One leucine of the target, a DUF1440 domain-containing protein from Actinomycetes, meets both helices of the 74-residue starting minibinder.

Target sequence: MRHSLLHGMAAGAAGTTALNTATYLDMALRGRPASTTPEQTVRRAEELTGKALSASGTDTEPASNRRSGLGALLGLTTGIGAGMFYGAVRSRMPRAPLALMSLVAAVAANAGSVVPMSALGVTDPRQWPASSWAMDLIPHLAYGWATAAVYEQLTRR

Starting binder: MSRRRRRFLLRFIRFAFLNQLRQRFRRLLLELSSGDDSPFFSEETLRVYEAFAGAINRIFDELLREVEEEEEEE

Backbone model:
């Protein structure tokens, strides 16, 4: 189990790199801004814990920049955690097709980000237009493929 | 599978991830250093960075150590 978890986390680190690369490519190709959803997740956590990143507790520019930074760091953490989960699942399903396992990793990372944000009231996936779904799903598919591929390379599969 | 390839992959992935982590924390620390509560948040943020980076390095060090042990057993 420890062996699979460690390899899963390393694979998840690679998957996170792939996710961020895909996100930056999408921003470049479509000319879109970065999502504000990670920042709003941090803001909601501040409200629930009673800690503020600003003396006024409002959306000042420095506070907004700090929330954006923390949101990005949460993404890195989620990628490692989803990779650990992937390792645990792959060790239990060593014969499953790699395409299926790529989807498992993608879903794990997506759920790891979307479920907490939905629970905090930051977003509602049921209300997303098609462009928001593409913005979310494509980078997570990149994560899933990279995590599964790297895990296999590290574990000799 | 080549131990050389696994070692390279582990080192590259660690480098890429830690570089992204460092860049995110560097930007955050610069913002916190100029803010109203900067001494408190800067200290807490540095501790979080060190804990995160330490955990990542421990993961990759353990995996790299496993590759070395396989080499010695052969």

That leucine, Leu76, lies on a largely hydrophobic helical surface with polar edges. All structures and effects described here are predictions from a structural model, plausible but untested by experiment. Each variant mutates the parent sequence, the best binder so far.

## Position 31

What does Glu31 to Ser do? It is predicted to be neutral, and the parent sequence stays. This first-helix residue loses its hydrogen bond to target Asn65 but still rests against it, suggesting that the bond adds little.

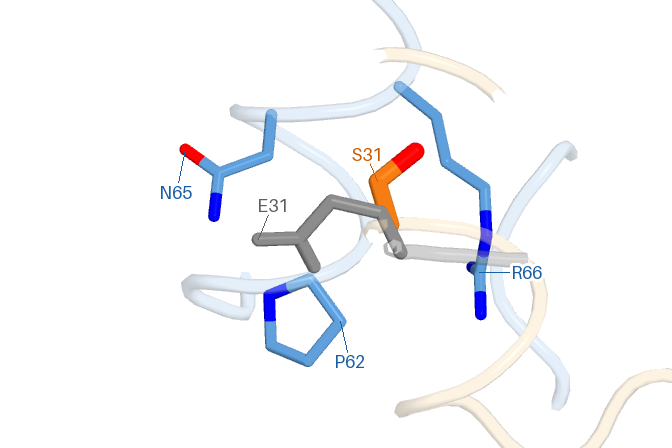
Glu31 to Ser, with the old side chain gray, the new one orange, and target Pro62, Asn65 and Arg66 blue. Here and below, any dashes link polar atoms that lie close in one sampled model; the text counts only contacts that most of the models share.

## Position 1

Does Met1 to Ser matter? It ranks better and is carried forward. Neither terminal residue holds a steady target contact, but binder Arg5 gains hydrogen bonds to target Gln153 and the backbone of Arg156, so the benefit may be indirect.

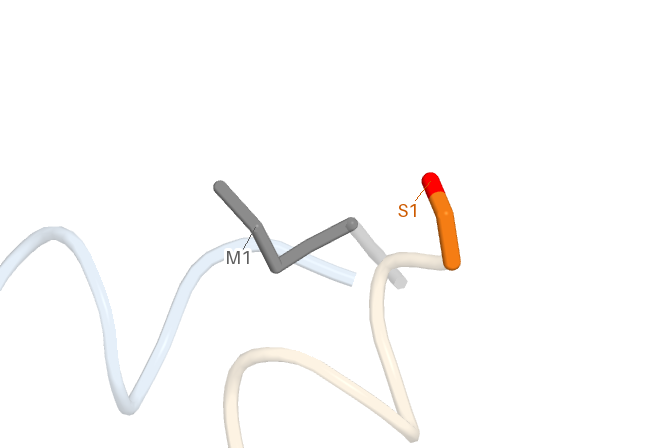
Met1 to Ser, with the old binder laid onto the new pose and no target residue nearby.

## Position 34

How does Ser34 to Gln fare? The ranking hardly moves, and Ser34 stays. Neither side chain steadily reaches the target from this end of the first helix.

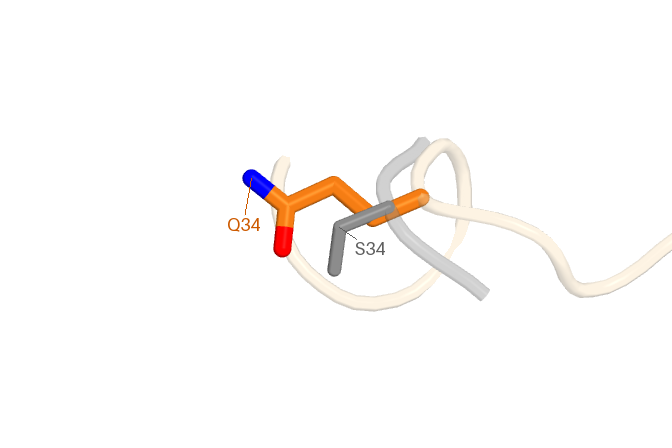
Ser34 to Gln, with no target residue close enough to draw.

## Positions 25, 27 and 62

What about Phe25 to Leu, Arg27 to Tyr and Glu62 to Val? The set is predicted to be neutral and is not kept. Leu25 leaves target Leu73, while Tyr27 grazes target Asn65. On the second helix, Val62 trades a salt bridge to target Arg2 for packing against His3. Gains and losses may cancel.

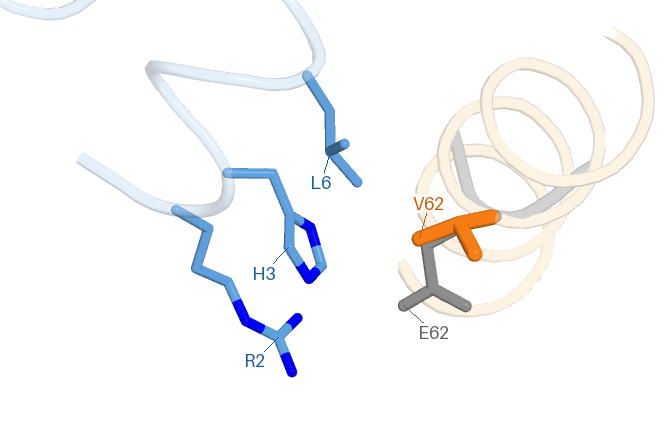
Glu62 to Val beside target Arg2, His3 and Leu6.

## Position 17

What follows from Phe17 to Leu? The variant is predicted to bind more weakly. From the middle of the first helix, the ring spans target Ala13, Thr16, Leu76 and Ile80, whereas leucine reaches only Ala13. Binder Leu21 and Ile56 also lose packing, so the smaller side chain probably underfills this patch.

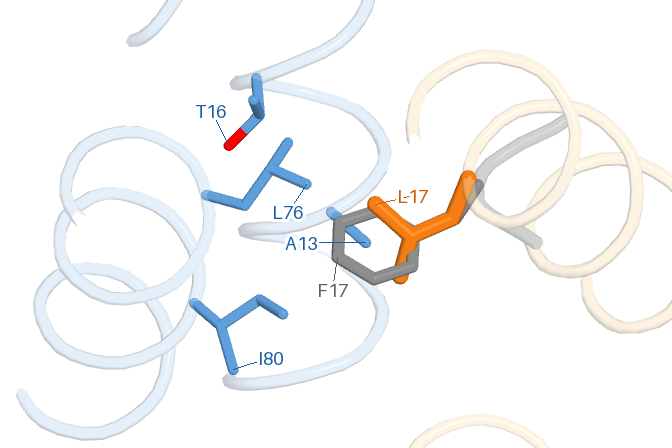
Phe17 to Leu among target Ala13, Thr16, Leu76 and Ile80.

## Positions 28, 37, 52 and 63

How do Leu28 to Ile, Asp37 to Arg, Phe52 to Trp and Leu63 to Gly combine? They rank far worse, and the binder cannot be placed reliably. Previously, Leu28 and Asp37 meet target Arg66, Phe52 meets target Leu76, and Leu63 covers target Leu6 and His7. Charge repulsion, crowding or a helix loosened by glycine could each contribute.

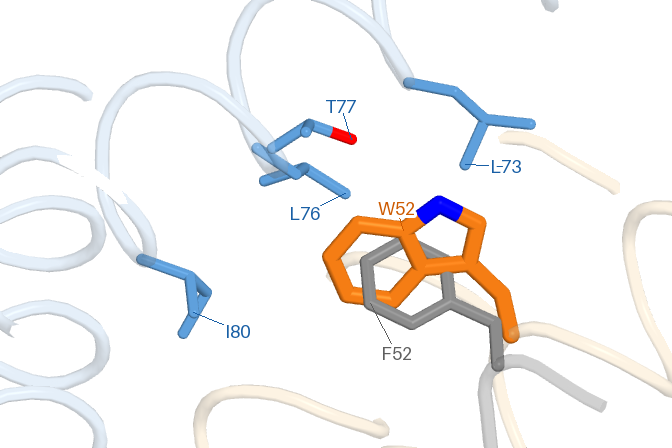
Phe52 to Trp with target Leu73, Leu76, Thr77 and Ile80.

## Positions 10, 17, 59 and 62

What if Phe17 to Leu comes with Leu10 to Val, Ile59 to Leu and Glu62 to Lys? The predicted loss is large. The binder shifts, Val10 scarcely reaches target Leu154, and Leu17 and Leu59 lose target Ile80 and Leu6, respectively. Lys62 cannot keep the salt bridge to target Arg2. Thinner packing along both helices is a likely cause.

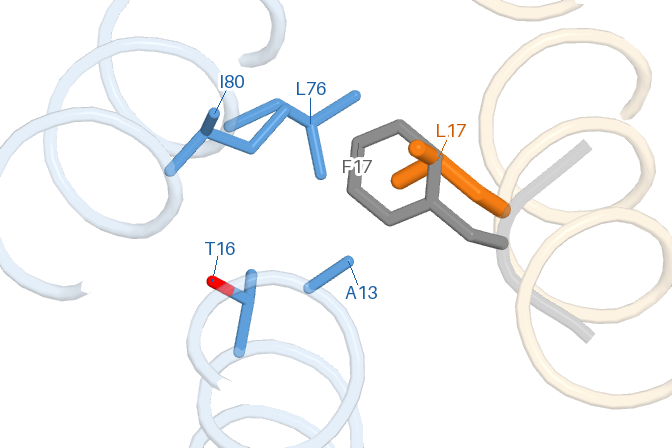
Phe17 to Leu near target Ala13, Thr16, Leu76 and Ile80.

## Positions 21, 37 and 70

Where do Leu21 to Thr, Asp37 to Glu and Glu70 to Tyr lead? The variant ranks worse. Thr21 still touches target Leu76, and Glu37 preserves the loop's salt bridge to target Arg66. However, Tyr70 replaces a salt bridge to target Arg157 with a hydrogen bond, and binder Gln20 switches from target Thr17 to Thr21. Either exchange may be costly.

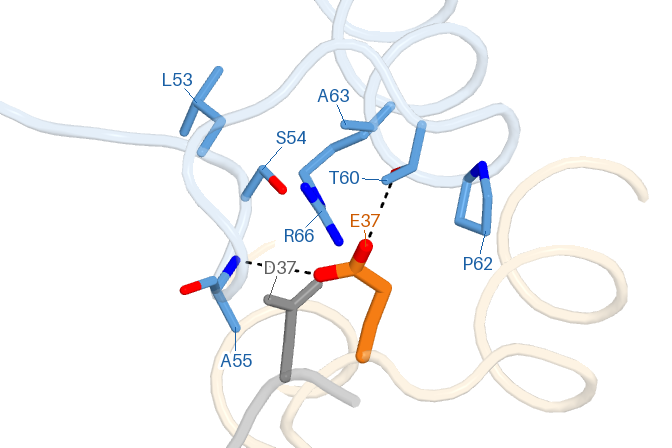
Asp37 to Glu near target Pro62, Ala63 and Arg66.

## Positions 1, 5 and 32

What comes of Ser1 to Met, Arg5 to Glu and Leu32 to Met? Together they are predicted to be deleterious. Met1 touches target Gln153 and Met32 stays against target Arg66, but Glu5 forfeits the hydrogen bonds to target Gln153 and Arg156. Unlike arginine, glutamate cannot donate to backbone carbonyls, which may explain part of the loss.

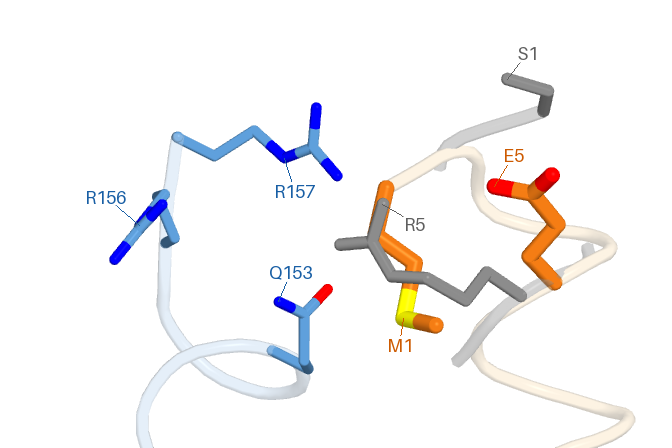
Arg5 to Glu and Ser1 to Met beside target Gln153, Arg156 and Arg157.

## Positions 24, 27 and 52

How do Arg24 to Ala, Arg27 to Tyr and Phe52 to Tyr fare? They bring a predicted gain, and all enter the parent sequence. Ala24 gives up a hydrogen bond to target Tyr24 but stays against Leu73. Tyr27 lies on target Asn65, where arginine had no steady contact. Tyr52 exchanges packing on target Leu76 for a hydrogen bond to Thr77. Tyrosine's ring and hydroxyl may suit these partly polar spots, though no mutation is isolated.

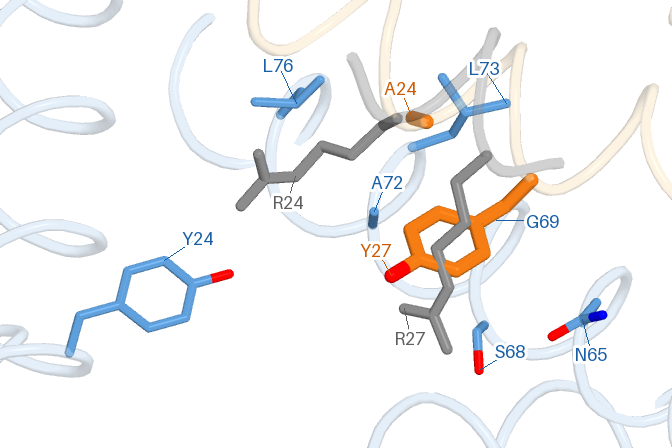
Arg24 to Ala and Arg27 to Tyr near target Tyr24, Asn65 and Leu73.

## Positions 17, 20 and 70

What happens with Phe17 to Tyr, Gln20 to Pro and Glu70 to His? This variant ranks far worse, with no dependable pose. In the parent sequence, Phe17 fills the hydrophobic patch, Gln20 hydrogen-bonds to target Thr17 and Asn20, and Glu70 pairs with target Arg157. A mid-helix proline is a natural suspect, but a buried hydroxyl or lost charge could also hurt.

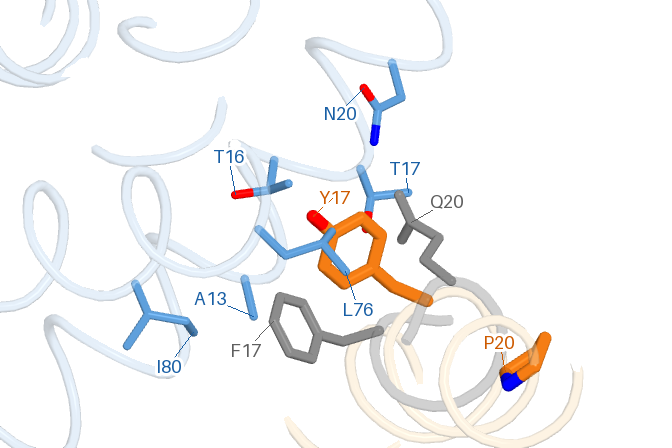
Phe17 to Tyr and Gln20 to Pro, laid onto the earlier pose near target Thr17, Asn20 and Leu76.

## Positions 5, 9, 21 and 24

And Arg5 to Thr, Leu9 to Phe, Leu21 to Phe and Ala24 to Ile? Weaker binding is predicted. Phe21 and Ile24 cover more of the target helix around Leu73, but Thr5 loses arginine's hydrogen bonds and Phe9 loses target Leu154. The added central packing apparently does not compensate.

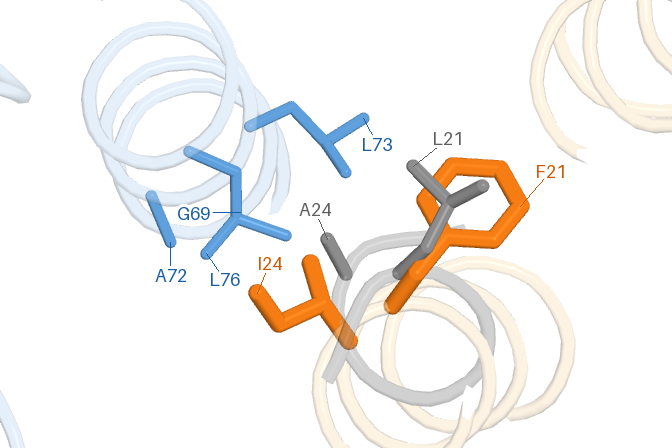
Ala24 to Ile and Leu21 to Phe with target Gly69, Ala72, Leu73 and Leu76.

## Positions 6, 25 and 31

What is the effect of Arg6 to Ile, Phe25 to Leu and Glu31 to Asp? It is a predicted loss. Leu25 retains target Leu73, but the shorter Asp31 only brushes target Arg66. Ile6 drops the hydrogen bond to the backbone of target Leu154, and binder Ser2 and Arg5 also lose bonds to the target backbone, which probably loosens this end.

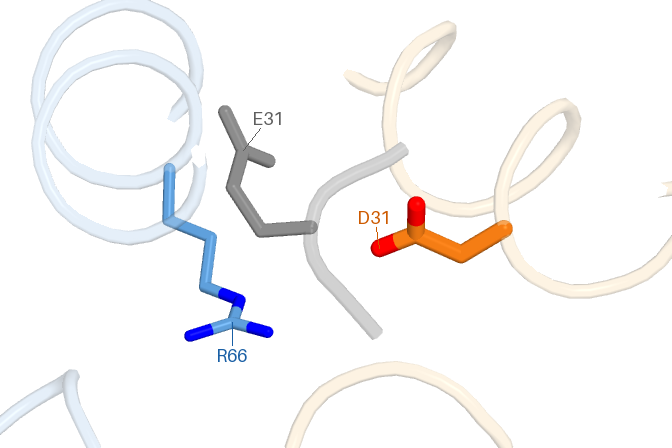
Glu31 to Asp beside target Arg66, with the old binder laid onto the new pose.

## Positions 15, 29, 31 and 34

What if Phe15 to His and Leu29 to Phe accompany Glu31 to Ser and Ser34 to Gln? The variant is predicted to bind more tightly and becomes the parent sequence. Ser31 hydrogen-bonds to the backbone of target Pro62, Gln34 to target Glu61 and Asn65, and binder Asp36 gains a salt bridge to target Arg66. Positions 15 and 29 have no steady target contact before or after. Since Ser31 and Gln34 are each neutral in earlier variants, any benefit from them may depend on their pairing or surroundings.

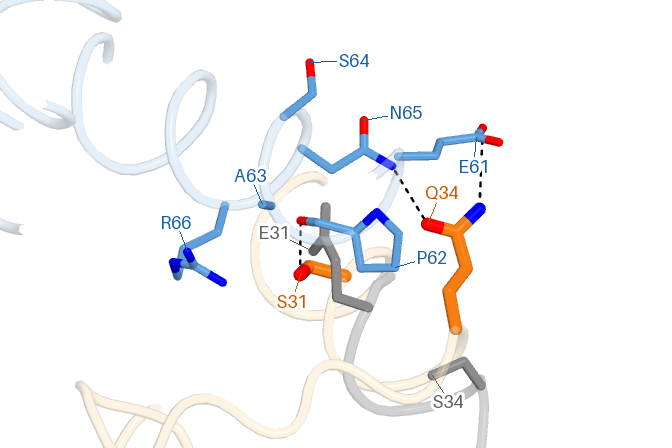
Glu31 to Ser and Ser34 to Gln beside target Glu61, Pro62, Asn65 and Arg66.

## Positions 5, 9, 36 and 63

How does a variant with Arg5 to Met, Leu9 to Val, Asp36 to Glu and Leu63 to Met compare? It ranks worse. Met63 adds contact with target Ala10, but Met5 lacks arginine's hydrogen bonds, Val9 loses target Gln153, and Glu36 no longer pairs with target Arg66. The missing polar links may outweigh the new packing.

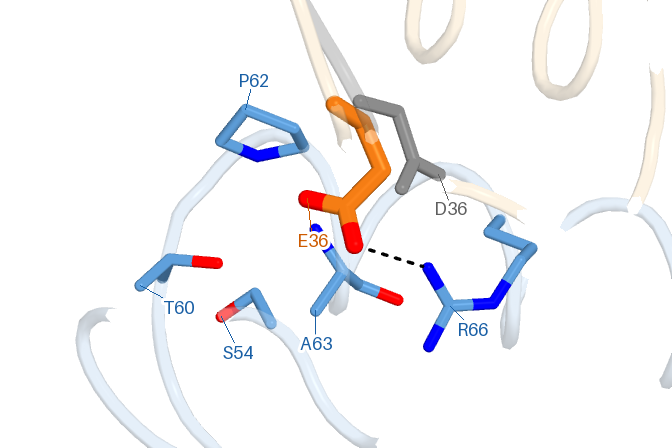
Asp36 to Glu near target Pro62, Ala63 and Arg66.

## Positions 5, 6, 10 and 24

What do Arg5 to Thr, Arg6 to Thr, Leu10 to Tyr and Ala24 to Tyr do? They are predicted to be strongly deleterious. The new tyrosines hydrogen-bond to target His7 and Tyr24, respectively, yet the threonines only skim target Gln153 and Leu154. They seem too short to replace the arginines' bonds to the target backbone.

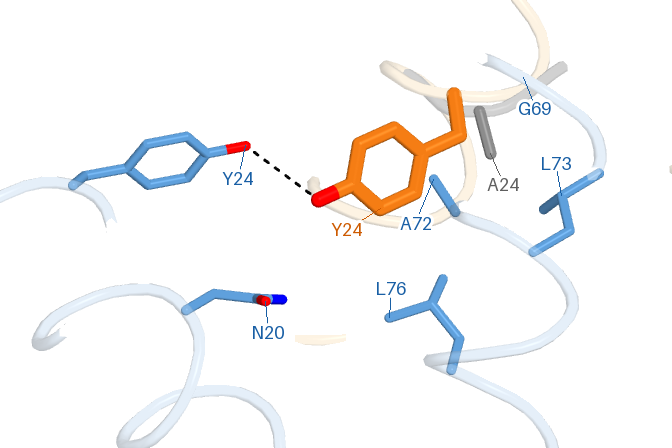
Binder Ala24 to Tyr near target Tyr24, Ala72, Leu73 and Leu76.

## What the predictions favor

The best design ranks far better than the start and carries Ser1, His15, Ala24, Tyr27, Phe29, Ser31, Gln34 and Tyr52.

Final binder: SSRRRRRFLLRFIRHAFLNQLRQAFRYLFLSLSQGDDSPFFSEETLRVYEAYAGAINRIFDELLREVEEEEEEE

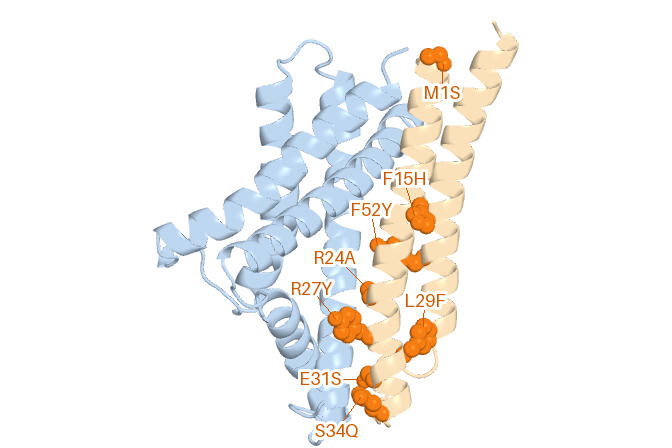
The final complex, with the target pale blue, the binder pale orange and the changed side chains as orange spheres.

The predictions favor a hydrophobic center, with aromatic Phe17 against target Ala13, Leu76 and Ile80. Nonpolar binder residues at 9, 10, 13, 21, 25, 28, 59, 60 and 63 extend this surface, while Gln20 and Tyr52 supply hydrogen bonds to its polar spots.

At the edges, they favor long hydrogen-bond donors, Arg5 and Arg6, against the target's C-terminal backbone, and Tyr27, Ser31 and Gln34 around target Asn65. Acidic residues at 36, 62 and 70 complement target Arg66, Arg2 and Arg157.

The clearest change to avoid is shrinking Phe17 to leucine. Every variant replacing Arg5 or Arg6 also ranks worse, as do those putting proline or glycine into a helix, although these mutations always come with others.